# Designing a minibinder for UPF0102 protein A3A66_01450

The target is UPF0102 protein A3A66_01450, from the unclassified Microgenomates group.

Target sequence: MKFVSSQQLPPKKLGDQGEVAARRLLENKGYRFLTGNFRTKFGEIDLIFQDREELVFVEVKARTKSEQGLPEEAVNRYKLATIERVAEFFMREHPQLPQLGRIDVVAIEEDTGQVRHLVNVTG

Starting binder: DDDDDDLDDESDREIMRELVRIARRARNSRDFKNQVRRLDIPRSRVIRMFRVLFRRLKENPGNSRLRYRLDVLRRVLKFYGTFAVLFLLR

All structures and binding effects here are computed, not measured.

## The loop after helix 4

The first variant puts tryptophan in place of the binder's Leu77 and methionine in place of Phe83. Leu77, in helix 4, grazes the target's Leu100. Phe83 fills a pocket formed by the target's Phe57, Glu84, Ala87, Glu88, Met91 and Gly101 to Ile103, with a backbone hydrogen bond to Gly101. The variant ranks far lower and cannot be placed reliably on the target. Flexible methionine may fit poorly, or tryptophan may crowd helix 4.

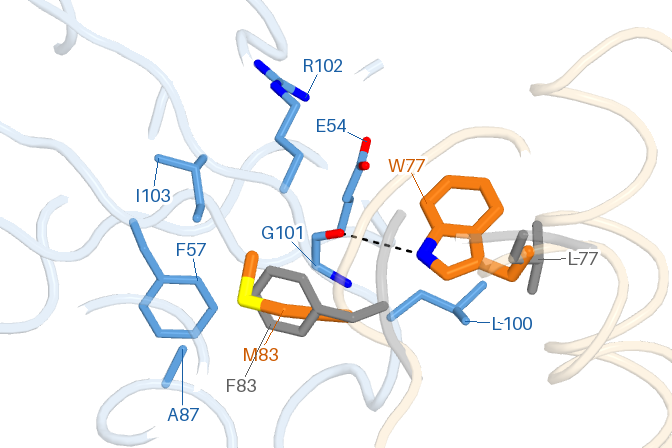
Methionine at 83 and tryptophan at 77 near the target's Phe57, Leu100 and Ile103, with old side chains gray, new ones orange and target residues blue. In every panel, a dashed line is a polar contact in that particular model; a bond that most other predictions lack is treated as absent in the text.

Next come alanine in place of Gly81, whose backbone hydrogen-bonds to the target's Thr122, and glycine in place of Leu86, which brushes the target's Arg92. This variant scores far below the start, again without a trustworthy pose. A methyl group might hinder the turn out of helix 4, while a new glycine might loosen the loop.

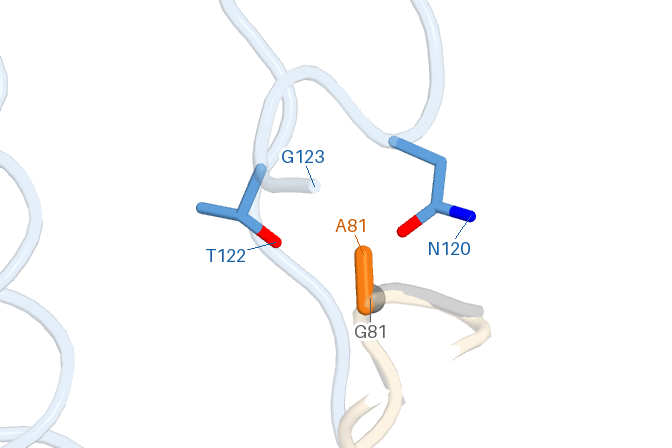
Alanine at 81 beside the target's Asn120, Thr122 and Gly123.

Farther along the loop, asparagine goes in place of Phe87, which rests on the target's Pro95 and Gln99. Predicted binding improves, making this the incumbent. Asn87 hydrogen-bonds to the target's Gln99 and Met91 backbone and lies against Arg92. A small amide probably suits these polar groups better than a ring does.

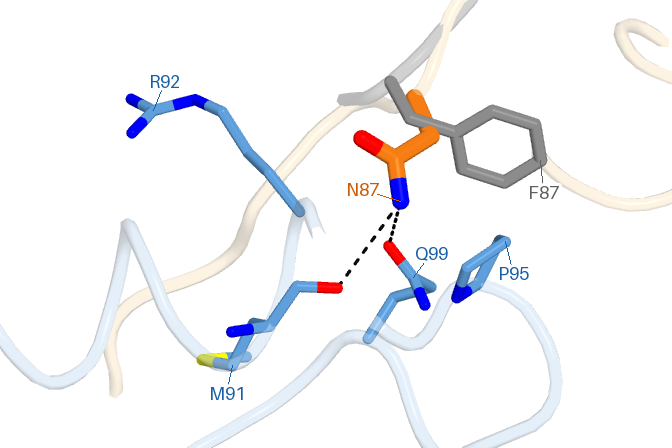
Asparagine at 87 with the target's Met91, Arg92, Pro95 and Gln99.

## The pocket and the helices

Glycine in place of Ile47, a helix 3 residue leaning on the target's Leu100, is paired with isoleucine in place of the pocket residue Phe83. The variant ranks higher, and both substitutions carry forward. Gly47 hardly reaches Leu100. Ile83 gives up the target's Phe57, Ala87 and Arg102 but keeps the other pocket contacts and the backbone bond. The binder's Val85 gains contact with the target's Gln99, and Asn87 bonds to the Arg92 backbone, while the binder's Lys78 loses its salt bridge to Glu84. Smaller side chains may let the loop settle better, though neither substitution can be credited alone.

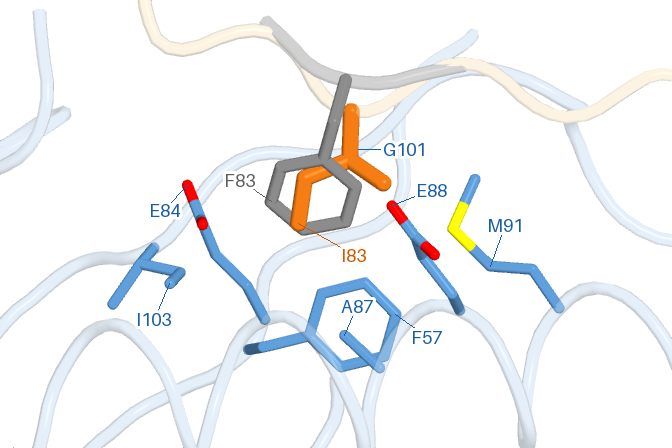
Isoleucine at 83 among the target's Phe57, Glu88, Met91 and Ile103.

The next variant has tyrosine in place of Arg51, which meets the target's Glu53 from helix 3, and valine in place of Ile83 in the pocket. It is predicted to bind worse than the incumbent. Tyr51 hydrogen-bonds to the backbones of the target's Glu53, Gln99 and Leu100, but Val83 no longer reaches Glu84 or Ile103. An underfilled pocket, or the loss of positive charge near Glu53, may outweigh the new bonds.

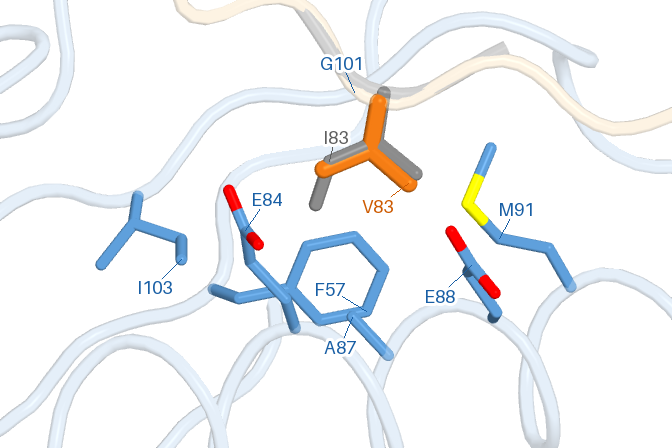
Valine at 83 with the target's Glu84, Glu88, Met91 and Ile103.

Proline in place of Ser29 alters a helix 2 position with no lasting target contact. The ranking holds about level, and the incumbent stays. Pro29 is also clear of the target, although the binder's Asn87 loses its bond to the target's Met91, evidently at little cost.

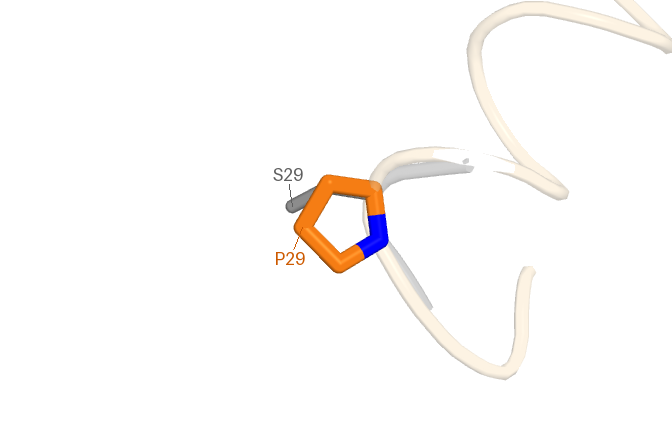
Proline at 29, with no target residue close enough to show.

Histidine in place of Arg51, the neighbor of the target's Glu53, now comes with serine in place of the pocket's Ile83. The variant scores far below the incumbent. His51 shifts to the target's Leu100, and Ser83 keeps only its backbone bond; the return of the binder's Lys78 salt bridge does not compensate. Together with the valine result, this suggests the pocket needs hydrophobic bulk, although both variants also remove Arg51.

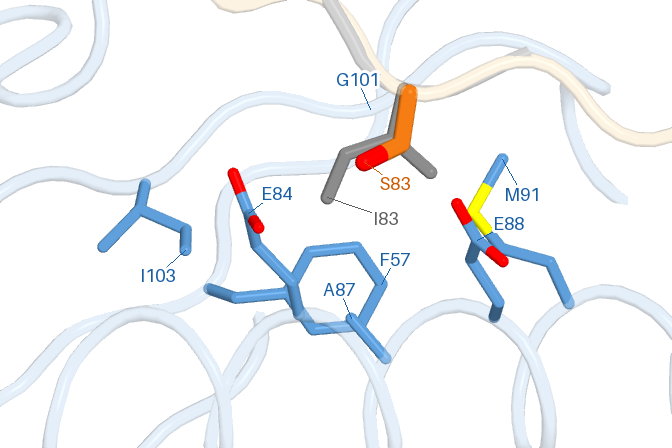
Serine at 83 facing the target's Phe57, Met91, Gly101 and Ile103.

## Around the target's Gln99, Leu100 and Thr122

Threonine goes in place of Gly81, the backbone partner of the target's Thr122, and methionine in place of Thr82, which sits against the target's Leu100. This pair ranks lower. Thr81 touches the target's Leu80 and Thr122 but loses the hydrogen bond, and Met82 turns toward Glu54, Gly101 and Arg102. The binder's Arg43 also ends up near the like-charged Arg102. The larger side chains probably displace the loop.

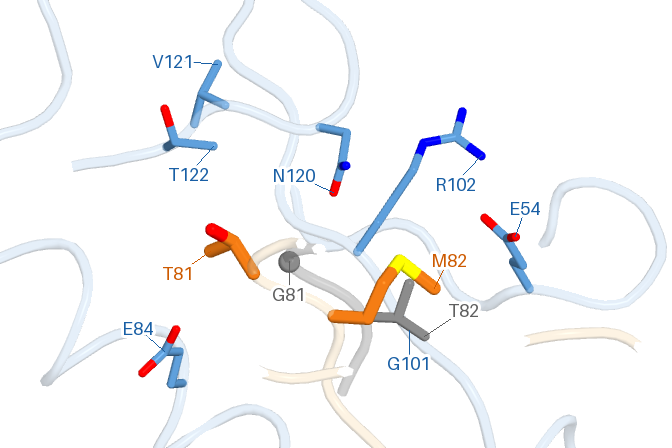
Threonine at 81 and methionine at 82 near the target's Glu54, Arg102 and Thr122.

Another variant carries tyrosine in place of Phe50, which presses on the target's Leu100 from helix 3, and leucine in place of Arg74, a helix 4 residue near the target's Arg92. Predicted binding is far worse. Tyr50 still meets Leu100 and Leu74 removes a likely repulsion, yet the binder's Asn87 lets go of Arg92, and Val85 of Gln99. Perhaps the added hydroxyl is poorly accommodated, but the contacts leave the cause unclear.

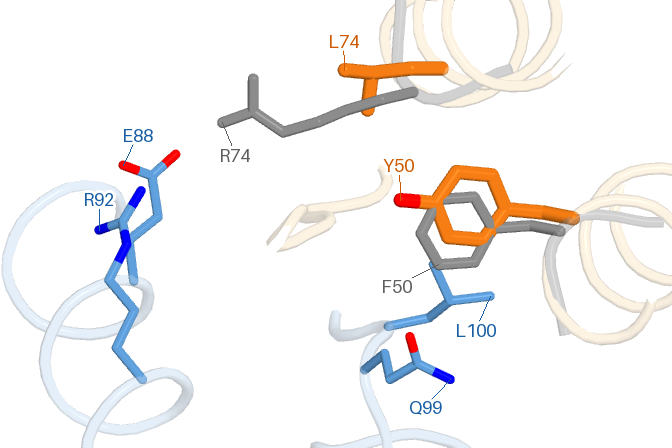
Tyrosine at 50 and leucine at 74 with the target's Glu88, Arg92, Gln99 and Leu100.

Methionine in place of Phe54, in helix 3, accompanies valine in place of the loop's Leu86. Phe54 lies against the target's Gln99, which Leu86 now just skims. The variant scores above the incumbent and replaces it. Neither new residue touches the target consistently, and the binder's Val85 loses its packing against Gln99, so the contacts do not explain the gain.

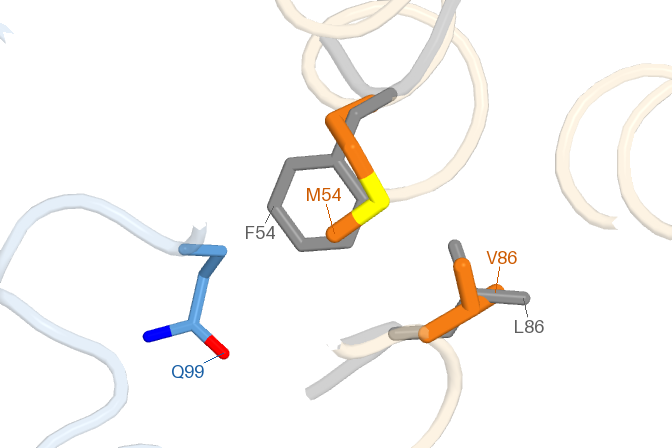
Methionine at 54 and valine at 86 near the target's Gln99.

## Beyond the contact surface

Leucine in place of Glu18 and glutamate in place of Arg30 change positions in helices 1 and 2 that have no persistent target contact. The ranking barely moves. Both new residues stay off the interface, which probably makes their charge unimportant to it.

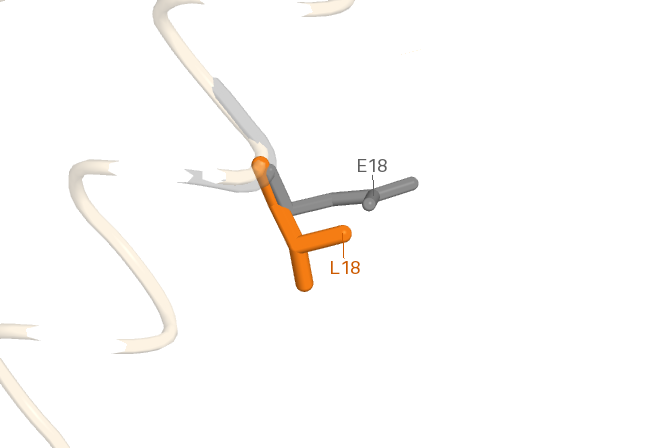
Leucine at 18, with no target residue nearby.

Proline then goes in place of Glu10, in helix 1, and aspartate in place of Asn28, in a loop; neither original engages the target. Predicted binding is about the same, and the replacements likewise form no stable contacts.

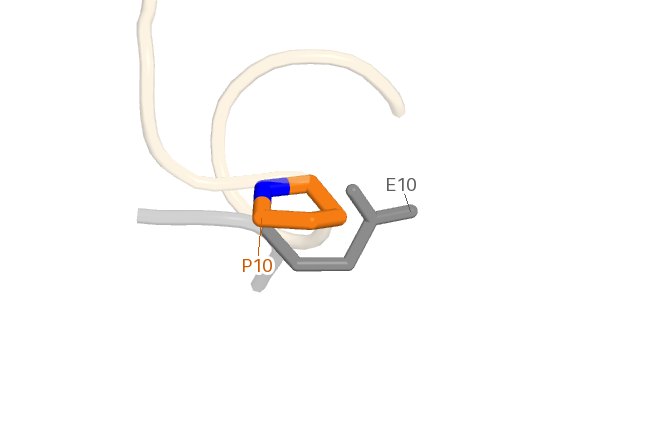
Proline at 10, out of reach of the target.

With alanine in place of Val46, in helix 3, and proline in place of Leu89, in the tail, two more residues without a regular target partner change. This variant scores level with the incumbent, and neither replacement finds a partner. None of these three pairs is kept.

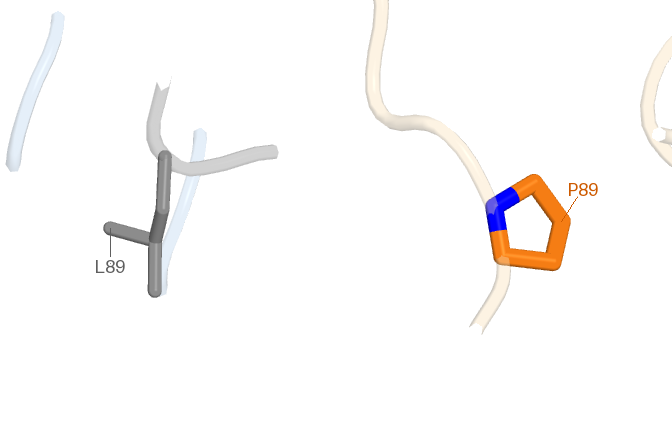
Proline at 89, with the old binder laid onto the new pose and no target residue in range.

## Helices 3 and 4 and the adjoining loop

Tyrosine in place of Met54, which has no firm hold on the target, leaves the ranking essentially unchanged, so methionine stays. Tyr54 restores an aromatic contact with the target's Gln99, which apparently adds little.

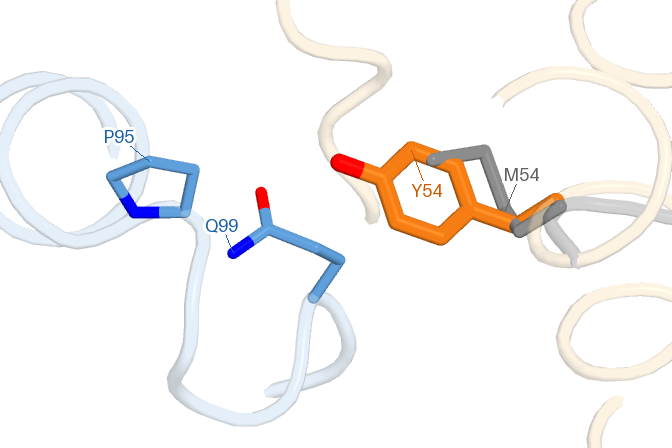
Tyrosine at 54 beside the target's Pro95 and Gln99.

Glutamate in place of Phe50, the partner of the target's Leu100, is combined with isoleucine in place of Lys78, now only glancing off the target's Glu84. The variant ranks far lower, and no dependable complex emerges. A carboxylate against leucine is the likelier culprit, since the Lys78 salt bridge was already gone, but the effects are not separated.

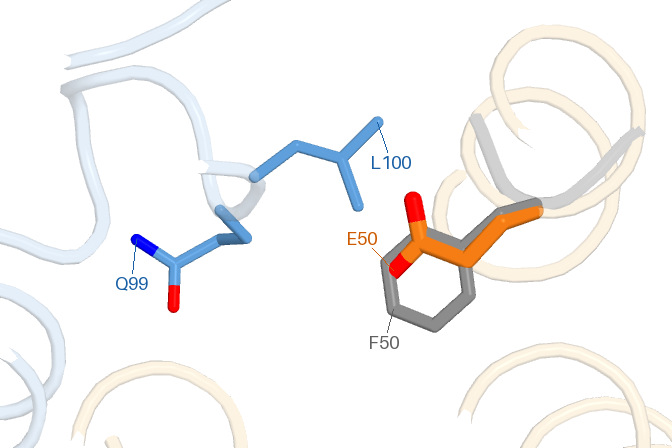
Glutamate at 50 near the target's Gln99 and Leu100, with the variant laid onto the earlier design's pose.

Tyrosine in place of Ala84 enlarges a loop residue that lightly touches the target's Gln99 and Leu100. It is predicted to bind far worse. Tyr84 makes only marginal contact with those residues and Met91. The binder's Ile83 trades the target's Glu88 for Phe57, and Arg43 comes against the target's Arg102. The ring seems to push the binder out of position.

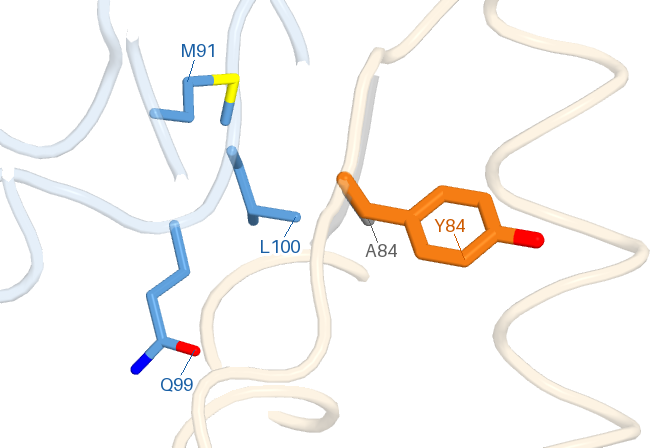
Tyrosine at 84 with the target's Met91, Gln99 and Leu100.

## What the target wants

The best design carries Gly47, Met54, Ile83, Val86 and Asn87. It ranks far higher than the start, with a confidently predicted interface.

Final binder: DDDDDDLDDESDREIMRELVRIARRARNSRDFKNQVRRLDIPRSRVGRMFRVLMRRLKENPGNSRLRYRLDVLRRVLKFYGTIAVVNLLR

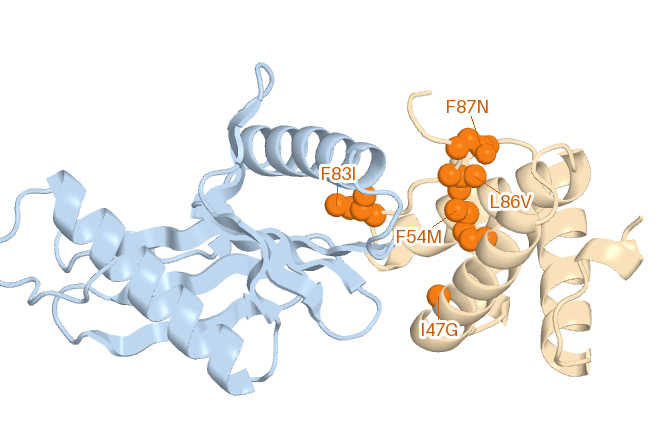
The final complex, with the target pale blue, the binder pale orange and side chains that differ from the start as orange spheres.

The predictions favor a binder loop that pairs with the target's backbone: Ile83 with Gly101, and Val85 with Gln99. The binder's Tyr80 and Gly81 add backbone hydrogen bonds to the target's Asn120 and Thr122. Position 83 appears to need a substantial hydrophobic side chain such as isoleucine, reaching the target's Met91 and Ile103, while the binder's Val85 covers Glu88, Met91 and Arg92. Asparagine is preferred to phenylalanine at binder position 87, though its contacts are not prominent in the final model.

The binder's Phe50 and Thr82 cover the target's Leu100, and its Arg43 and Arg51 meet the target's acidic Glu54 and Glu53. The clearest thing to avoid is a bulky ring at binder position 84. Paired substitutions also argue, less directly, against side chains at 81, smaller residues at 83, polar groups at 50 and losing Arg51. The positions sampled in helices 1 and 2 make little predicted difference.